A nanobody against a Bacteroidota inorganic diphosphatase

The surface that this nanobody covered was made mostly of loops, with a few strand residues, and mixed acidic side chains with aromatic rings and prolines. It belonged to an inorganic diphosphatase from unclassified Bacteroidota. All structures and outcomes here were computed, so they are plausible predictions that no measurement has confirmed.

Target sequence: MAAFSLLVLADVAADHFPWTRWERLIEVRGVEIDRAAGMAHPDFPEIIYPLDYGFVPGTCARADDEPVDCFCGSCGALGLVGLIATCDHRREQRELNLLYGTTPAEAYCAHGFLGFAPRLLESALALRQPMPALWQQARAAQ

Starting nanobody: EVQLVESGGGLVQAGGSLRLSCVASGITFFSRRTAWYRQPPGNERDWVATITEKGTYYADSVKGRFTVSRDNAKNTLYLQMNSLEPEDTATYYCWDHDSSIWGQGTLVTVSS

Numbering runs sequentially along each chain, without an antibody scheme, and every substitution was in the binder. At the start, R32 in CDR1 formed a salt bridge with target D43, and R33 with target D34 and D69. CDR2 lay over target F55, CDR3 reached target P42 and Y53, and framework Y37 and W47 rested around target E66. Each trial was compared with the incumbent, the best design up to that point.

1. T52S + S100D was expected to hurt. In CDR2, T52 had hydrogen-bonded to target E32 and packed against F55, while the backbone of S100 in CDR3 had bonded to target Q93. The variant could not be placed with confidence, leaving the cause open, and the starting design stayed.

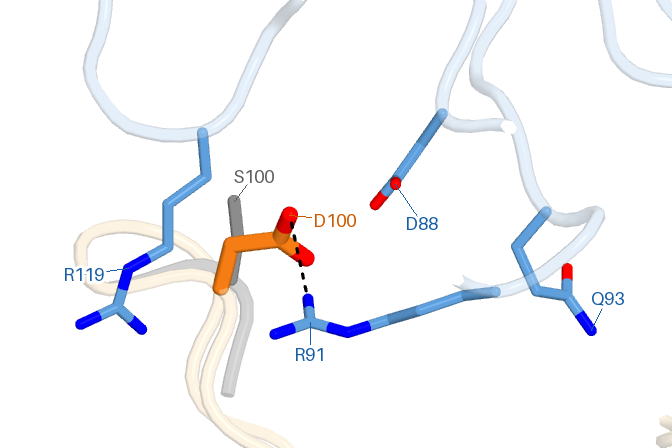
S100D near target R91, Q93 and R119, with the old side chain gray, the new one orange and target residues blue. In every panel, a dashed line is a polar contact in that particular model; the text counts only contacts that most of the models share.

2. H97K + S100T gave a predicted gain and became the incumbent. In CDR3, H97 had hydrogen-bonded to target Y53 and D69. Lysine kept the Y53 contact and formed salt bridges with target D69 and E95, while the T100 backbone bonded to target R91 as well as Q93. A long, positive side chain plausibly suited these carboxylates, though either substitution could have contributed.

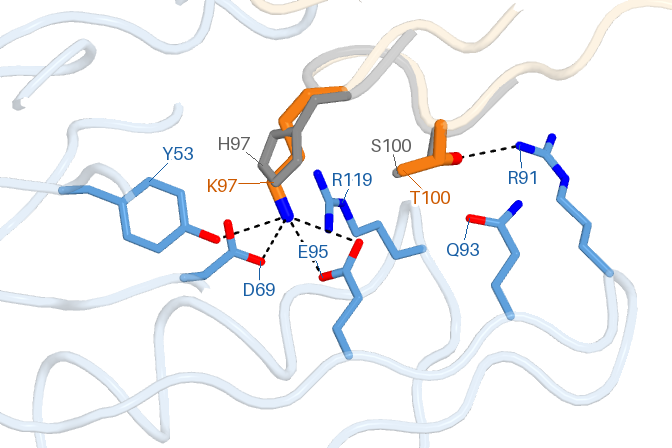
H97K + S100T with target Y53, D69, R91, Q93 and E95.

3. D98G + T100S brought a large predicted loss. D98 in CDR3 had paired with target R35, packed against P42 and bonded through its backbone to H41. Glycine removed that side chain and may have loosened the loop, but no reliable pose emerged to show it.

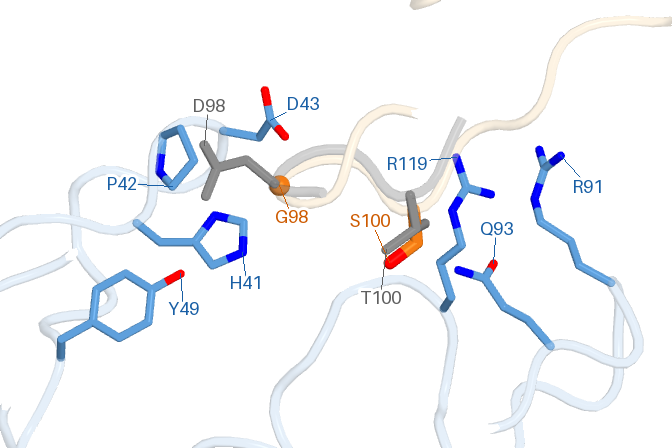
D98G + T100S with target H41, P42, R91 and Q93.

4. For S31G + D98E, the prediction was a loss. G31 in CDR1 preserved the backbone bond to target R35. E98 kept the salt bridge to that arginine and gained a hydrogen bond to target Y49, but lost the backbone bond to H41. That exchange may have been unfavorable, although the contacts did not settle it.

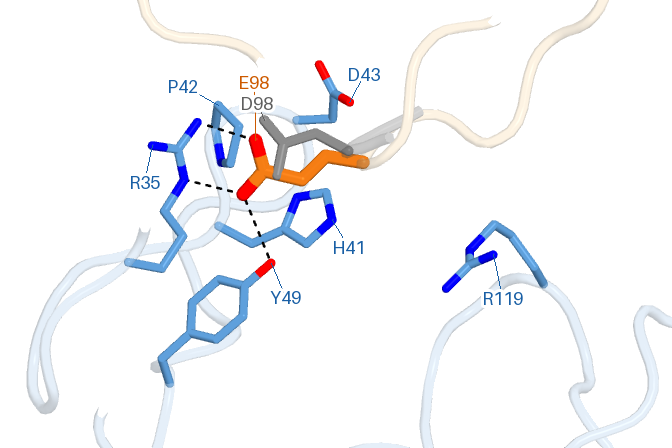
D98E with target R35, H41, P42 and Y49.

5. T52R + Y57H, both in CDR2, was expected to hurt. R52 formed a salt bridge with target D34, while binder R33 lost its own and paired with target E66. Both substituted positions gave up hydrogen bonds to target E32, and the smaller H57 retained packing on F55 but not E32 or P57. The added arginine seemed merely to displace an existing partner.

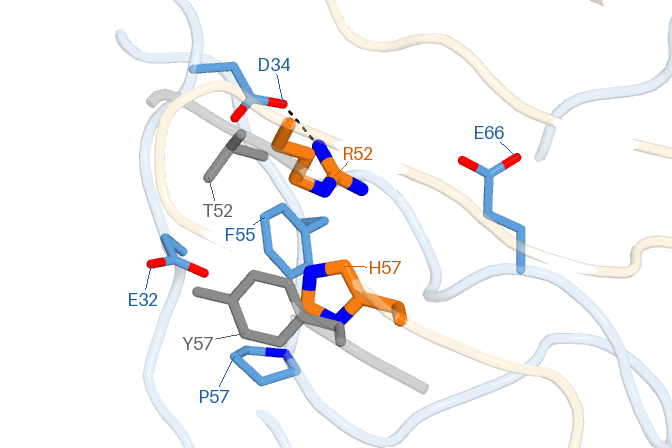
T52R + Y57H with target E32, D34, F55 and P57.

6. A large predicted loss followed R32K + D98E. The original residues had formed salt bridges with target D43 and R35, respectively. Both charges were conserved, yet the model found no dependable placement, suggesting that side-chain shape and reach mattered too.

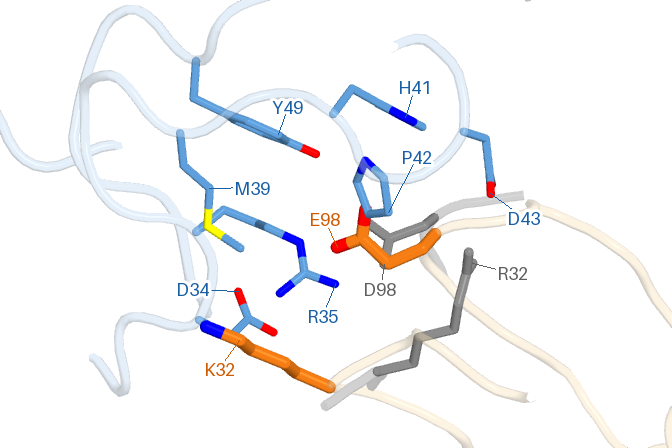
R32K + D98E overlaid on the earlier pose, with target R35, P42 and D43.

7. R32K + T34V + Y57N + K97H was expected to hurt badly. T34 had no stable target contact, but R32 had paired with target D43, Y57 had covered F55 and P57, and K97 had bridged D69 and E95. With so much altered and the pose uncertain, no single cause stood out.

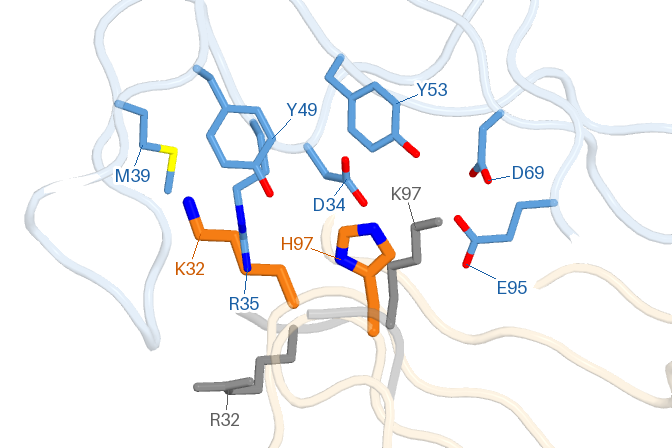
R32K and K97H overlaid on the earlier pose, with target Y53, D69 and E95.

8. R33Q + D98P also came with a large predicted loss. Glutamine lacked the charge that R33 had offered target D34 and D69. Proline removed the partner of target R35 and restricted the backbone that had bonded to H41. Either could have mattered, as no trustworthy complex was obtained.

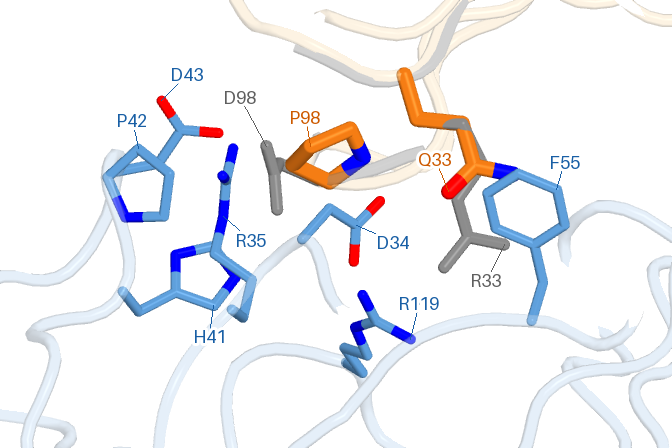
R33Q + D98P overlaid on the earlier pose, with target D34, R35, H41 and F55.

9. Y57W + D98W was expected to help, and it replaced the incumbent. W57 still packed against target E32, F55 and P57, though neither it nor binder T52 now hydrogen-bonded to E32. W98 gave up the salt bridge but kept the backbone bond to target H41, and packed against D34, R35, H41, P42 and Y53. Burying a broad ring probably outweighed the lost polar contacts, but the tryptophans were not tested separately.

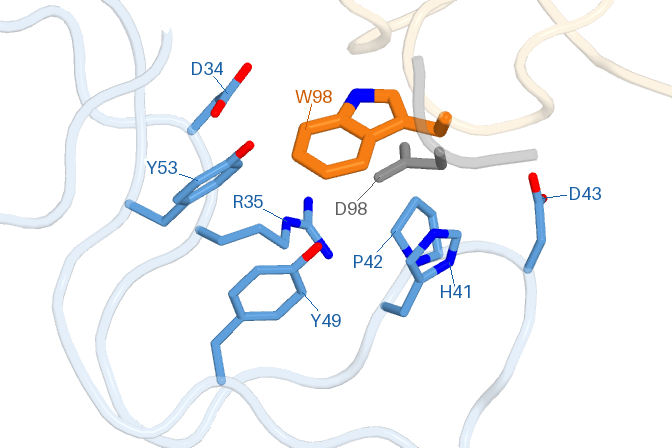
D98W with target D34, R35, H41, P42 and Y53.

10. S31G + T34N + E53D + T100D yielded a predicted gain, and all were carried forward. G31 only grazed target R35, and binder positions 34 and 53 had no lasting contacts before or after. T100 had touched target R91, Q93 and R119, whereas D100 sat near the like charge of target E95. These contacts did not explain the gain.

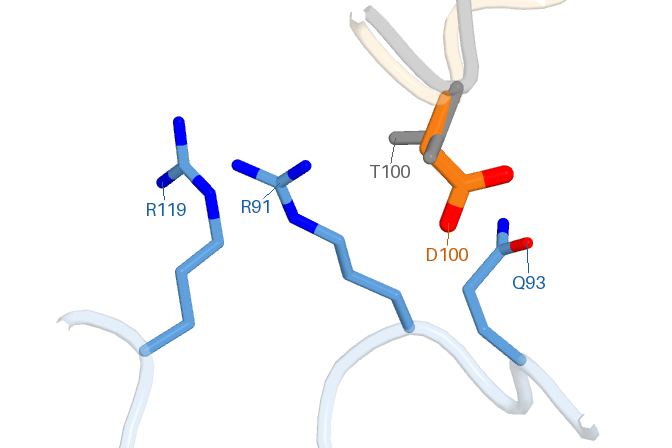
T100D with target R91, Q93 and R119.

11. With R33V + S99R, the predicted loss was large. Short, uncharged valine could not replace the salt bridges from R33 to target D34 and D69. S99 in CDR3 had only brushed target D43, and the effect of arginine there stayed unknown because the pose was unreliable.

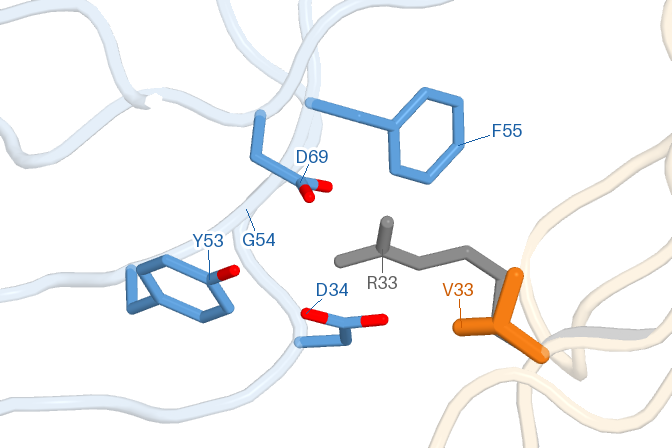
R33V overlaid on the earlier pose, with target D34, F55 and D69.

12. W57Y + K97H + W98D + D100S, restoring the starting residues at those positions, was expected to hurt greatly. Y57 regained its hydrogen bond to target E32, and D98 its salt bridge to R35. However, H97 only hydrogen-bonded to target Y53 and D69, and the broad packing of W98 shrank to P42. The recovered contacts apparently could not compensate.

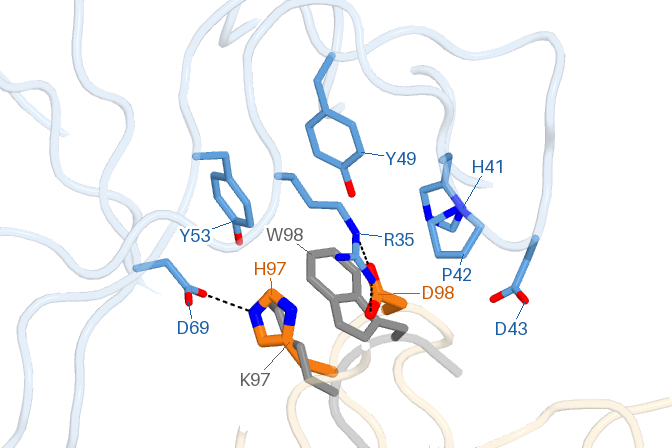
K97H and W98D with target R35, P42, Y53 and D69.

13. R32K + K54Y produced a large predicted loss. R32 had paired with target D43, and K54 in CDR2 had hydrogen-bonded to the backbone of target I33. As in the earlier variants carrying K32, no convincing pose appeared, which cast suspicion on that lysine without isolating it.

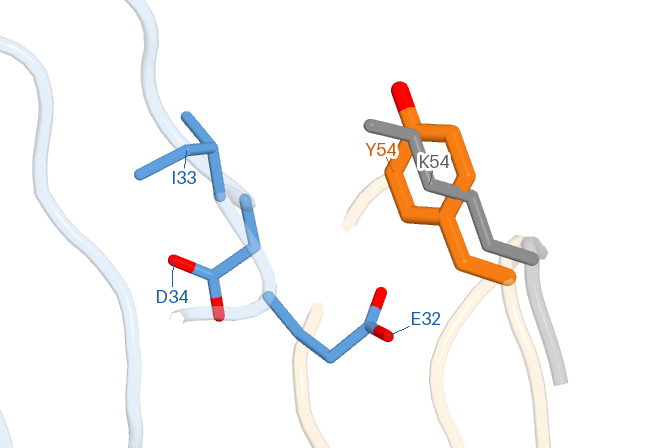
K54Y with target E32, I33 and D34.

14. R32Y + R33Y + T50W + W57V was expected to hurt severely. It removed the CDR1 charges facing target D34, D43 and D69, added bulk where T50 had lightly touched F55 and P67, and shrank the side chain covering P57. The binder's position was too uncertain to separate these effects.

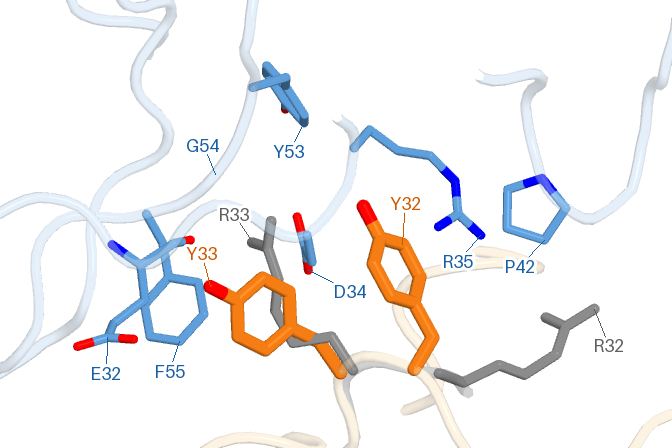
R32Y and R33Y overlaid on the earlier pose, with target D34, Y53 and F55.

15. The prediction for I27D + T52S + A59T + S99G was a large loss. I27 in CDR1 and S99 had skimmed target D43, T52 had packed against F55, and A59 in CDR2 had no persistent contact. Charge repulsion near D43 or reduced packing might have contributed, but without a credible pose both remained guesses.

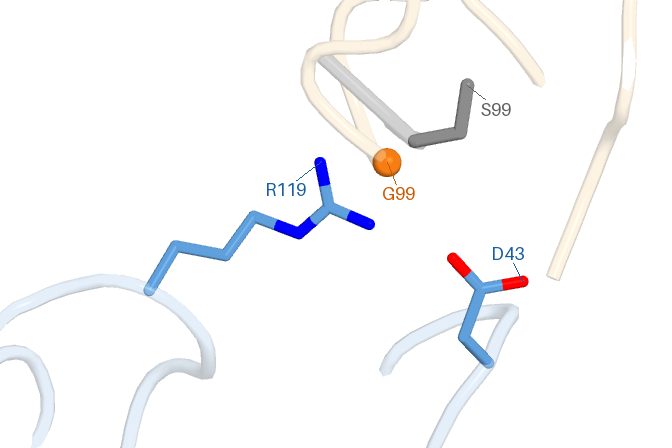
S99G with target D43 and R119.

16. R33Q + A59P led to a large predicted loss. Q33 still packed against target F55, but offered only a hydrogen bond to D34 in place of salt bridges to D34 and D69. P59 touched target D64, and binder W98 lost its backbone bond to H41. The missing charge was a likely cause, though proline may have shared the blame.

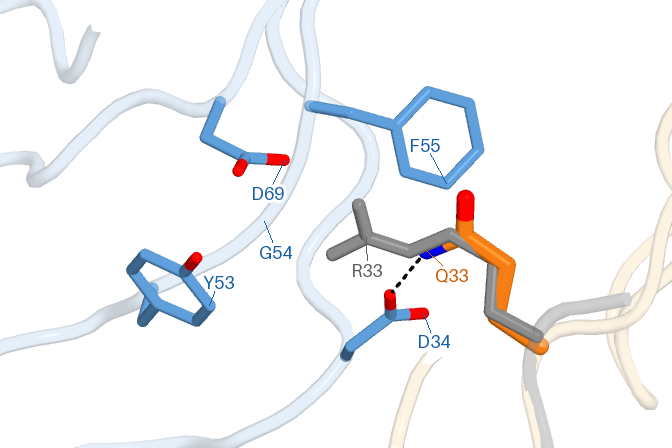
R33Q with target D34, F55 and D69.

17. T50K + W57S + K97F + W98Y was expected to hurt considerably. It put a charge beside target F55, removed the ring over P57, withdrew the partner of D69 and E95, and narrowed the ring against P42. The model could not settle on a pose, so individual effects stayed unresolved.

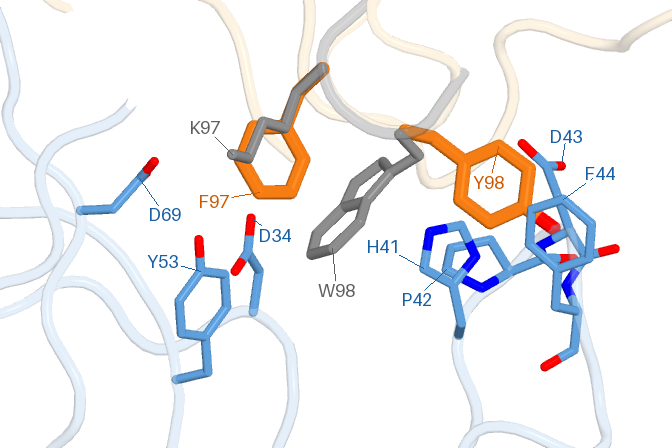
K97F and W98Y overlaid on the earlier pose, with target H41, P42, Y53 and D69.

18. W57Y + W98E resulted in a large predicted loss. Y57 packed against the same target residues as tryptophan had. E98 formed a salt bridge with target R35 but approached the like charge of D34 and no longer packed against Y49 or Y53. Binder K97 also lost its bond to target Y53. Position 98 thus seemed the likelier source of the loss.

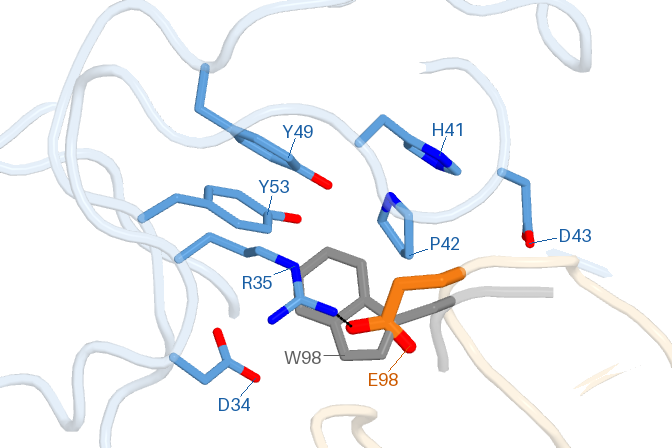
W98E with target D34, R35, Y49 and Y53.

The best design came from trial 10 and carried S31G + T34N + E53D + Y57W + H97K + D98W + S100D. It had a confidently modelled interface and represented a large predicted gain over the start.

Final nanobody: EVQLVESGGGLVQAGGSLRLSCVASGITFFGRRNAWYRQPPGNERDWVATITDKGTWYADSVKGRFTVSRDNAKNTLYLQMNSLEPEDTATYYCWDKWSDIWGQGTLVTVSS

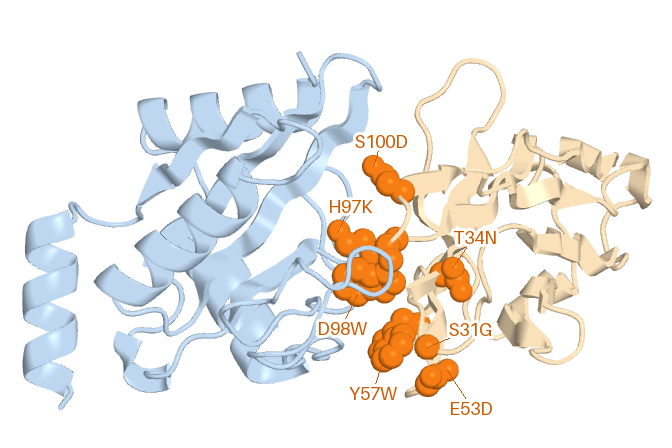
The final complex, with the target pale blue, the binder pale orange and side chains that differ from the start as orange spheres.

For this target, the predictions favored positive side chains facing its carboxylates: binder R32 at target D43, R33 between D34 and D69, and K97 between D69 and E95. They also favored broad rings, with binder W57 over target F55 and P57, and W98 against H41, P42, Y49 and Y53. Binder T52 added packing on target F55, K54 bonded to the I33 backbone, and framework Y37 and W47 covered E66.

The predictions argued against replacing either CDR1 arginine, even with lysine at 32, against shrinking the tryptophans or returning an acid to 98, and against adding a charge that competes for an existing partner. Because substitutions always came in groups, each of these preferences remained an inference.